The target is a polyhydroxyalkanoic acid system protein from Planctomycetia.

Target sequence: MPGFLTAVDHSLGQAEAQARVSTFLDQVQKQYQDMVSSWSGEWEENELNFELIAMNMKVTGVLEVTEDAVLVGGKIPFAMMMFKGRMENTMREELRKLLA

Starting nanobody, numbered sequentially along the chain: QVQLVESGGGLVQTGDSLRLSCAASGRTSSIAVMGWFRQAPGKERELVAAIDVEDGRTYYADFAKGRFTISRDNAKNMLYLRMSSLKPEDTAVYYCAALAYEYDGDRRRWHFYWGQGTQVTVSS

Modelled complex:
């Protein structure tokens, strides 16, 4: 079961960064509806545990917002391992735009 | 609840080797992935290497391939990073990280755990 870890720095502080991430996640299924069929997530303090269904496969993970970074990690189905690099790059790019 | 404590940082010279250690304690059976990140002054925190705890599969950043080796001693709950052929650009605070998949009541949730970091300084 392949794991992934990535991070994106920001200078917003935790509260502002978390607010932006939360707002983006409210719209992620609509924005990526061709690839994401469902999405759910739940915050506990600064950690968001999420589950999404993409290409009929389940991805689970956690996003952590700190004062200077957003970190994402989780597990992907083995069948999606060839897309791991693209997934990480896309996620990183979206987060960089969001947290700029 | 996982605690991570790094050790092994220090001042070394270009070309030296150094081994970082990270002791994990607490609910260590729930750890699914461990890894090392680093952050140099004025730079983004970046992944160095990660290891899947279950199958031992490893992942390295491009700058680390061929010079750094991540490994884990399951019996001791120790994560290691052996760094060789060190360069001044490897100067950074190195952080141990763990990603755990734990039961919280009736559900399973992911949690990040971080160490406080250990400084590595590579002089010319």
């Amino acid at each position: 079961m392949p794991g992934f870890l990535t991070a994106v720095d920001h200078s917003l502080g935790q509260a502002e960064a978390q607010a932006r991430v939360s707002t983006f996640l409210d719209q992620v299924q609509k924005q990526y509806q061709d690839m994401v069929s469902s999405w759910s997530g739940e915050w506990e303090e600064n950690e968001l545990n999420f589950e999404l269904i993409a290409m009929n496969m389940k991805v689970t993970g956690v996003l952590e917002v700190t004062e200077d970074a957003v970190l994402v990690g989780g597990k992907i189905p083995f069948a999606m391992m060839m897309f791991k690099g693209r997934m990480e790059n896309t996620m990183r790019e979206e987060l960089r735009k969001l947290l700029a | 609840q996982v605690q991570l404590v790094e050790s092994g940082g220090g001042l070394v010279q270009t070309g030296d080797s150094l081994r970082l250690s990270c002791a994990a304690s607490g609910r260590t059976s729930s750890i699914a992935v461990m890894g090392w990140f680093r952050q140099a002054p004025g730079k983004e925190r970046e992944l160095v290497a990660a290891i899947d705890v279950e199958d031992g599969r490893t992942y390295y950043a491009d700058f680390a391939k061929g010079r750094f080796t991540i490994s884990r001693d399951n019996a001791k709950n120790m994560l290691y990073l052996r760094m060789s052929s060190l360069k001044p650009e490897d100067t950074a605070v190195y952080y141990c990280a763990a990603l755990a998949y734990e039961y919280d009541g009736d559900r399973r949730r992911w949690h990040f755990y971080w160490g406080q970091g250990t400084q590595v300084t590579v002089s010319s």

All structures and binding outcomes described here are computational predictions rather than measurements.

The first round combines R57N in CDR2 with L99R in CDR3, and the variant is predicted to bind far worse than the starting design, the initial baseline. Binder R57 originally rests against target M81, and L99 against target G73 and G74, but the variant cannot be placed reliably. A long, charged arginine may fit poorly over the flat glycine surface, although neither replacement is tested alone.

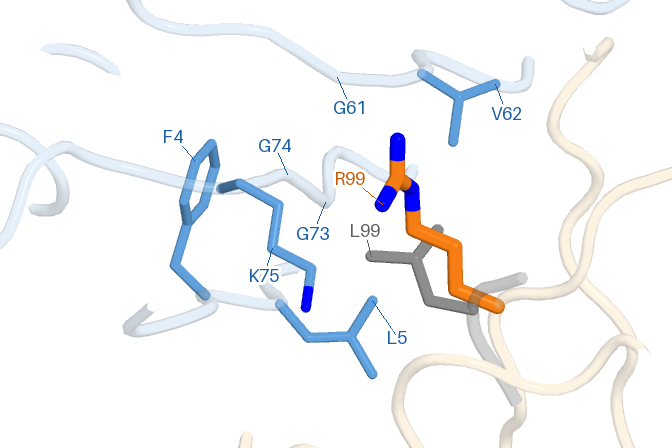
Close-up of L99R near target G73, G74 and K75, with the old side chain in gray, the new one in orange and target residues in blue. The close-ups each come from a single predicted structure, whose polar contacts are dashed; only those that persist from model to model count as bonds in the text.

With R57Y and F112W, predicted binding comes out stronger than for the baseline. Y57 preserves the contact with target M81. In CDR3, W112 covers the same target residues as phenylalanine (L5, V62, E64, L71 and V72) but lacks its backbone hydrogen bond to target E47. Binder A50 and D55 gain contacts with target L5 and F78, respectively, while binder W114 loses its hydrogen bond to target E64. The gain cannot be assigned to either replacement, and both enter the baseline.

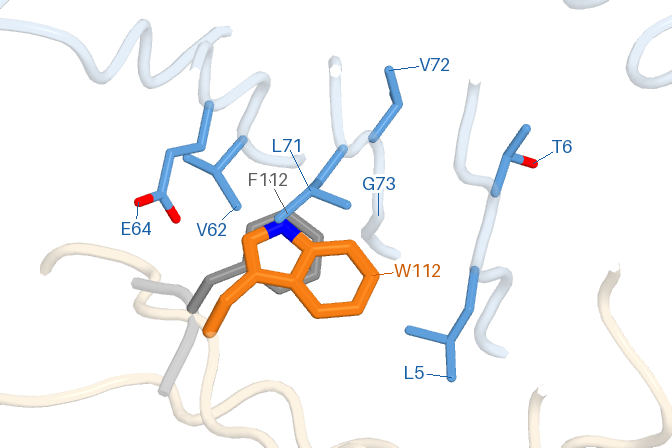
Close-up of F112W with target L5, V62, E64, L71 and V72.

Y57T is classed as strongly affinity-reducing in the prediction. The tyrosine lies against target M81, whereas the threonine variant has no dependable binding pose. A β-branched residue might disturb this part of CDR2, but no contacts are available to support that explanation.

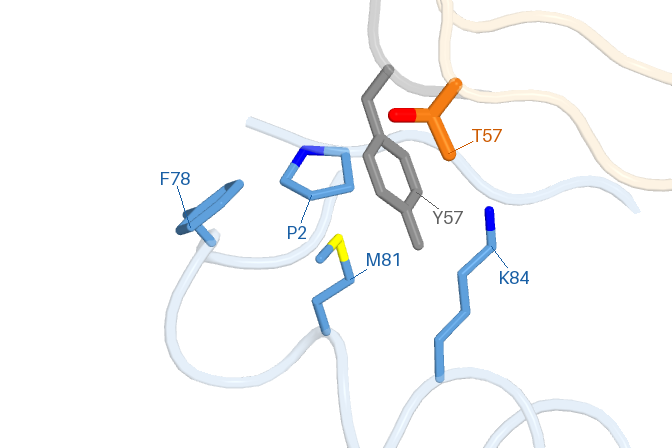
Close-up of Y57T with target P2, F78, M81 and K84.

W110S in CDR3 is flagged for a large predicted loss of affinity. Tryptophan spans target T60, G61, V62 and K75 and hydrogen-bonds to T60. Serine keeps the backbone hydrogen bond to target N49 and adds another bond to that residue, but packs only against V62. Neighboring binder R109 also loses its packing against target E44 and N49. A small polar group apparently cannot substitute for a broad aromatic face.

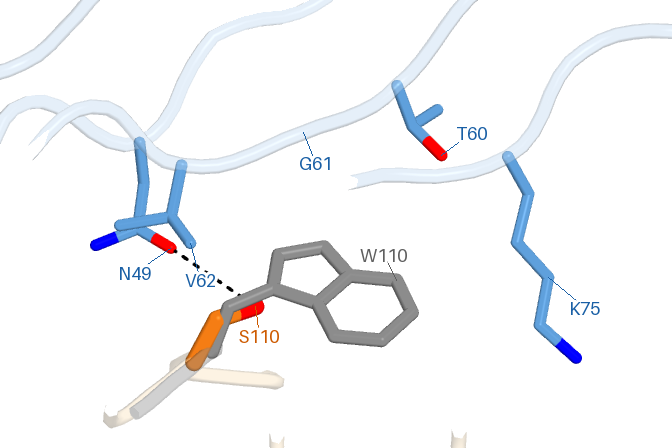
Close-up of W110S with target N49, T60, G61, V62 and K75.

Carrying Y57S, the binder is expected to bind much like the baseline, which keeps Y57. Serine gives up the contact with target M81 and only grazes target P2. Packing on M81 thus seems dispensable, and its loss alone is unlikely to explain the threonine result.

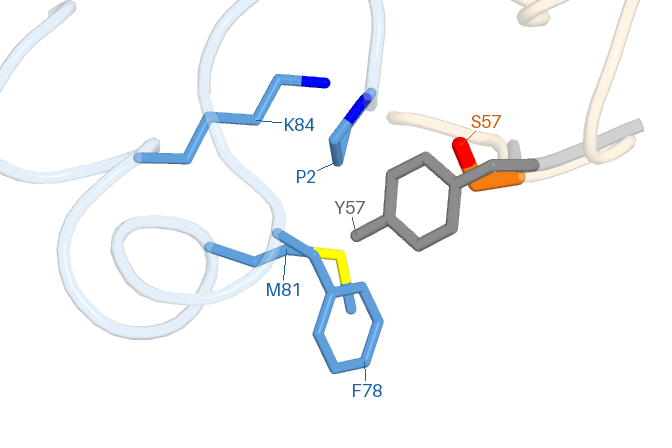
Close-up of Y57S with target P2, F78, M81 and K84.

Y59R, in CDR2, diminishes predicted binding. Tyrosine lies against target G3, F4 and K84 and hydrogen-bonds to the backbone of target L5. Arginine forms a salt bridge with target E88, but sits close to the like-charged K84 and leaves the N-terminal strand. Binder V33, A50 and D55 also lose packing contacts. In this setting, the new ion pair does not appear to offset those changes.

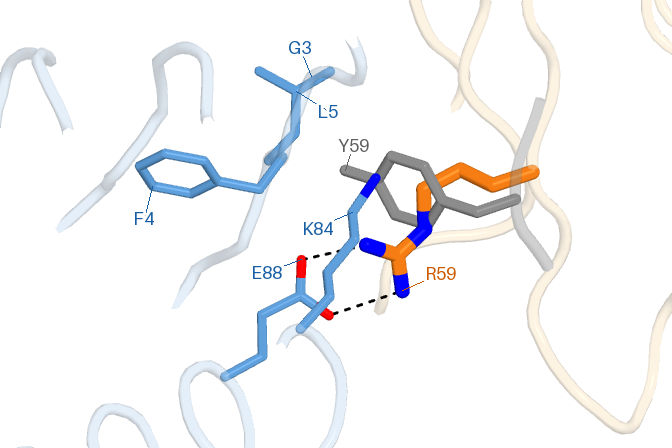
Close-up of Y59R with target G3, F4, L5, K84 and E88.

Variant V33F, altered in CDR1, is modelled as a severely compromised binder. Valine fits against target G3 and L5, and no reliable complex emerges with phenylalanine. The ring is plausibly too large for a position so close to the target strand.

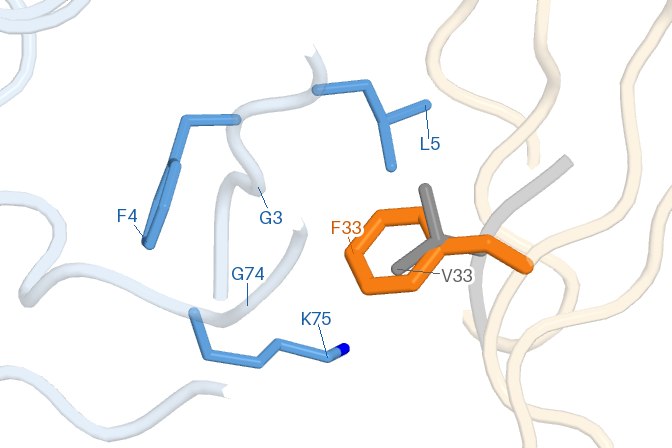
Close-up of V33F with target G3, F4, L5, G74 and K75.

With A32S and W112L, computed binding is stronger than for the baseline. In CDR1, an alanine that only brushes target K75 becomes a serine that hydrogen-bonds to it. L112 retains the hydrophobic contacts with target V62, L71 and V72 while releasing L5 and E64. Binder A50, D52 and D55 lose some packing. The new hydrogen bond, a better fit of leucine or both could account for the gain, and the pair is carried forward.

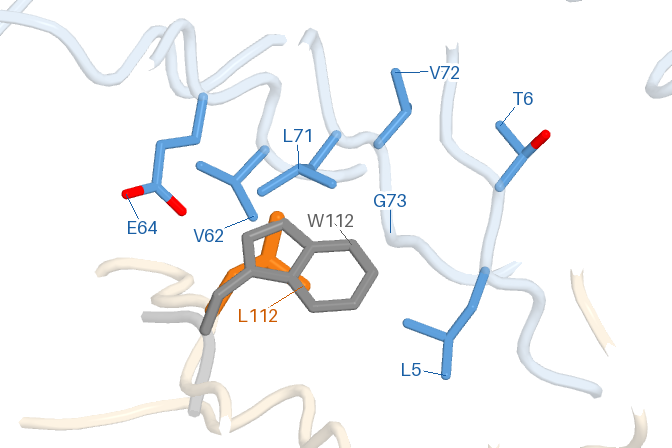
Close-up of W112L with target L5, V62, E64, L71 and V72.

E54R in CDR2 is predicted to be strongly affinity-reducing. The glutamate forms a salt bridge with target K75, and the arginine variant yields no trustworthy pose. Charge reversal probably turns attraction to this lysine into repulsion.

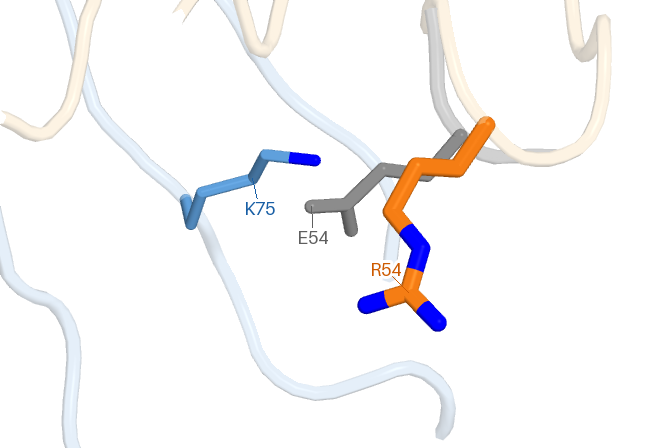
Close-up of E54R with target K75.

Together, R109E and W110S raise a flag for a large loss of predicted affinity. In the baseline, binder R109 forms salt bridges with target E42 and E44, while W110 covers target G61, V62 and K75. The variant has no well-defined placement. Glutamate should be unfavorable beside the acidic pair, but W110S alone already causes a large predicted loss, so the cost of R109E is unresolved.

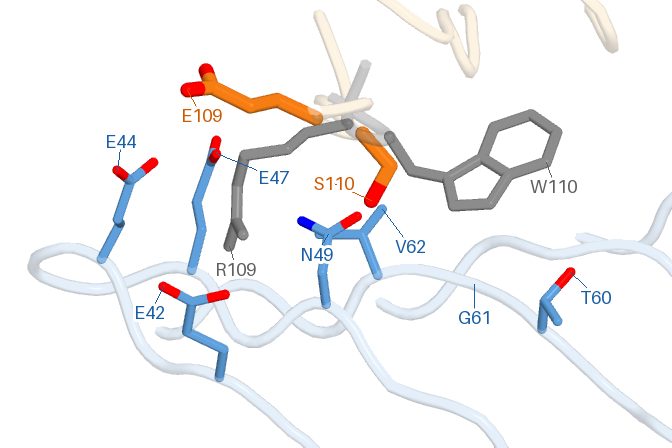
Close-up of R109E and W110S with target E42, E44, N49, T60 and V62, the variant superimposed on the earlier design's pose.

Carrying Y57R, the binder is predicted to match the baseline, and tyrosine is retained. The restored arginine packs against target M81 as tyrosine does, presumably through its aliphatic stem, and binder Y59 gains contact with target K84. This hints that F112W mattered more in the second round, although the surrounding sequence has since changed.

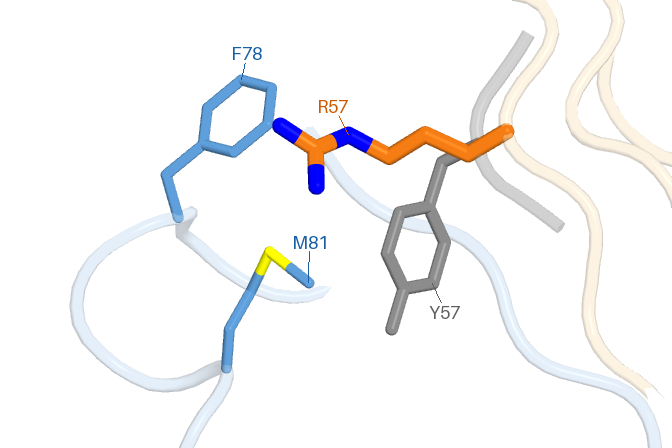
Close-up of Y57R with target F78 and M81.

D55S in CDR2 leaves predicted binding essentially unaffected and is not adopted. Aspartate makes only glancing contact with target M1 and P2, and serine has no persistent partner. Binder Y59 again picks up target K84. Position 55 appears peripheral in this baseline.

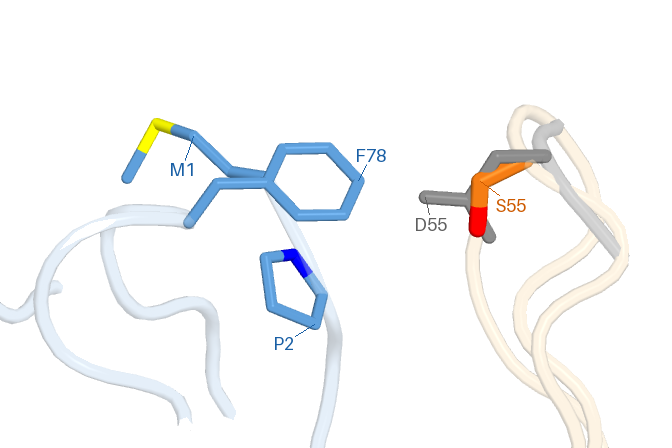
Close-up of D55S with target M1, P2 and F78.

Variant L112F behaves in the model as a weaker binder than the baseline. Phenylalanine keeps leucine's contacts with target V62, L71 and V72 and extends to target L5 and E64, so wider coverage brings no benefit. The compact aliphatic side chain may fit the hydrophobic patch better, though the contacts alone do not explain the preference.

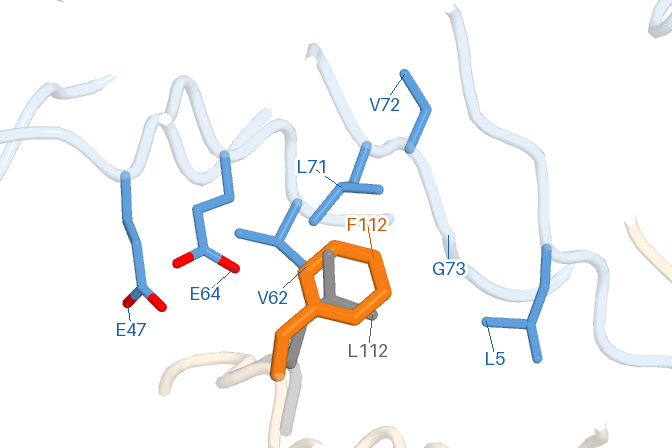
Close-up of L112F with target L5, V62, E64, L71 and V72.

With W110Y, modelled binding comes out stronger, and the variant becomes the baseline. Tyrosine preserves the backbone hydrogen bond to target N49 and the packing on target G61, V62 and K75, and adds packing on T60. Binder D52 and Y59 gain contacts with target P2 and K84, respectively. Binder D104 moves away from the like-charged target E44, while binder R107 loses its salt bridge to target E42 and R109 its hydrogen bond to that residue's backbone. The smaller ring may let the loop settle better while still providing the aromatic surface that serine lacks.

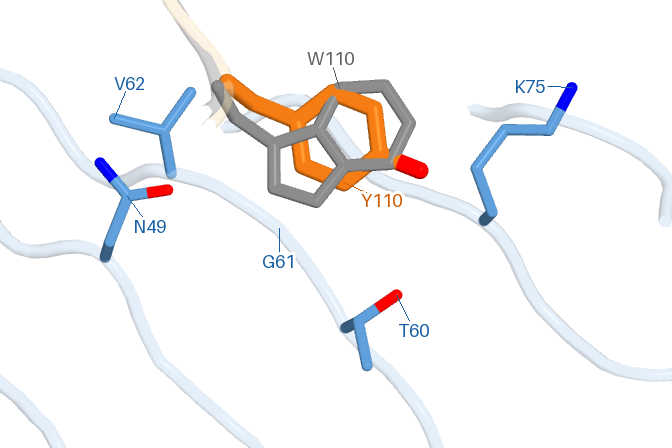
Close-up of W110Y with target N49, T60, G61, V62 and K75.

The pair V33Q and D52W is computed to reduce affinity sharply. Binder V33 sits against target G3 and L5, while D52 in CDR2 touches target P2, hydrogen-bonds to the G3 backbone and forms a salt bridge with target K75. The variant cannot be positioned with confidence. Either a longer, polar residue at 33 or a bulky, uncharged one at 52 could be responsible.

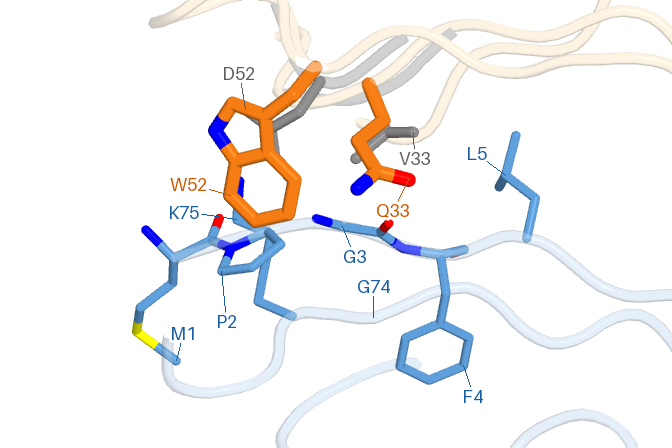
Close-up of V33Q and D52W with target P2, G3, L5 and K75, the variant superimposed on the earlier design's pose.

R107S in CDR3 is flagged as having little or no effect on predicted affinity, and the baseline stands. Neither arginine nor serine holds a lasting contact with the target. The earlier salt bridge to target E42 is already absent after W110Y, so there is apparently little to lose.

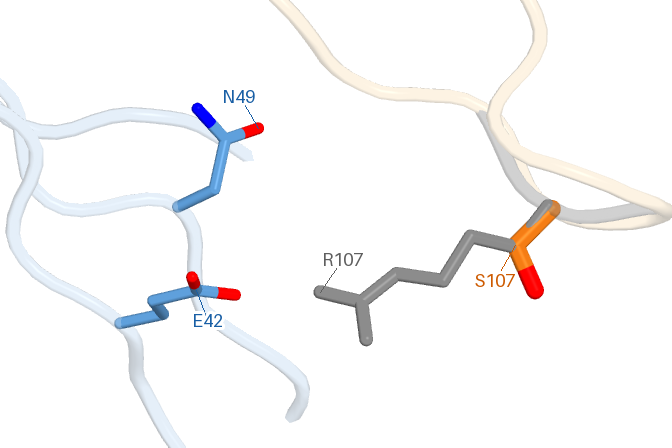
Close-up of R107S with target E42 and N49.

Carrying Y59K, the binder is expected to perform about as well as the baseline, which keeps Y59. Lysine exchanges tyrosine's packing on target G3, F4 and K84, and its hydrogen bond to the G3 backbone, for a salt bridge with target E88. Arginine forms that bridge too, but lysine shows no close approach to the positive K84. This may explain their different outcomes, although the baselines also differ.

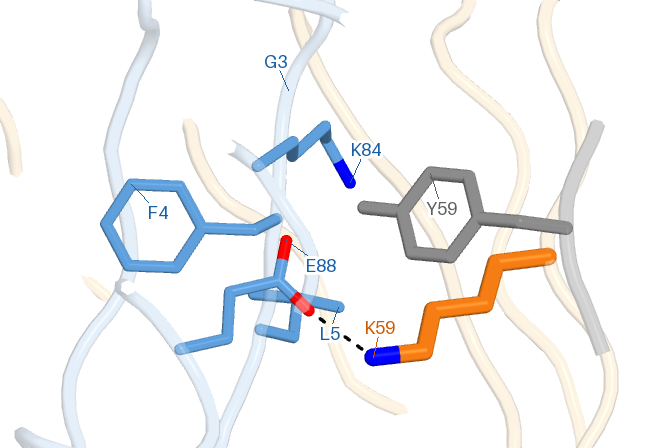
Close-up of Y59K with target G3, F4, K84 and E88.

E54W combined with Y110W greatly diminishes predicted binding. W54 loses the salt bridge to target K75 and finds no stable contact. W110 hydrogen-bonds to target T60 instead of packing on it, and binder D104 and R107 return toward target E44 and E42, respectively. Framework R45 loses its salt bridges to target D9 and D68, and binder D52 leaves target P2. Undoing W110Y should cost something, but the size of the loss suggests that E54W also contributes, consistent with E54R.

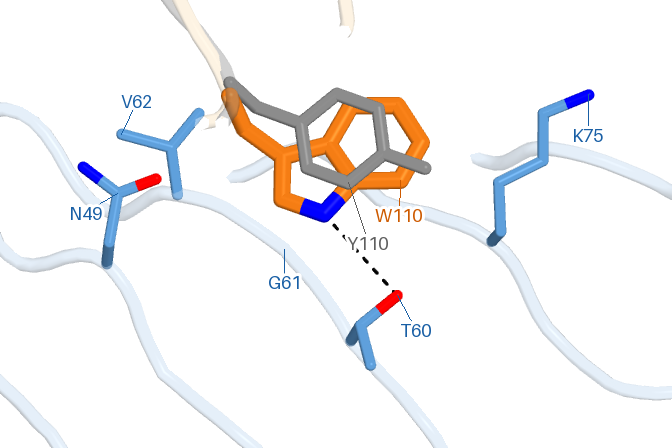
Close-up of Y110W with target N49, T60, G61, V62 and K75.

The best design overall is the baseline established by W110Y. It carries A32S, R57Y, W110Y and F112L relative to the start, has a confidently modelled interface and is predicted to bind far better than the starting nanobody.

Final sequence: QVQLVESGGGLVQTGDSLRLSCAASGRTSSISVMGWFRQAPGKERELVAAIDVEDGYTYYADFAKGRFTISRDNAKNMLYLRMSSLKPEDTAVYYCAALAYEYDGDRRRYHLYWGQGTQVTVSS

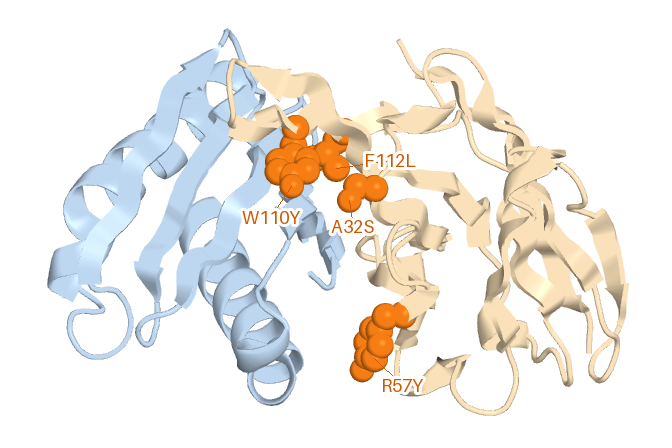
The whole final complex, with the target in pale blue, the binder in pale orange and side chains that differ from the start as orange spheres.

For this target, the predictions favor closely fitting side chains on its strands, bordered by complementary charges. Binder position 110 calls for an aromatic residue over target T60, G61, V62 and K75, with tyrosine preferred to tryptophan. At 112, leucine suits target V62, L71 and V72 better than phenylalanine. Compact V33 is favored against target G3 and L5, and L99 is best retained over target G73 and G74, although its replacement is tested only in a pair.

Target K75 is met by acidic D52 and E54 and the hydroxyl of S32, with the clearest evidence for E54. Binder R109 complements target E42 and E44. Framework F37 and W114 add hydrophobic packing, and framework E44 and R45 add salt bridges, but none of these framework positions is varied. Binder positions 55 and 107 tolerate serine, 57 accepts tyrosine, arginine or serine, and 59 accepts tyrosine or lysine.

The predictions disfavor a bulky ring at binder position 33, loss of the acid at 54, threonine at 57, arginine at 59 and serine at 110. Neither a larger side chain nor an added salt bridge is enough by itself to improve predicted binding.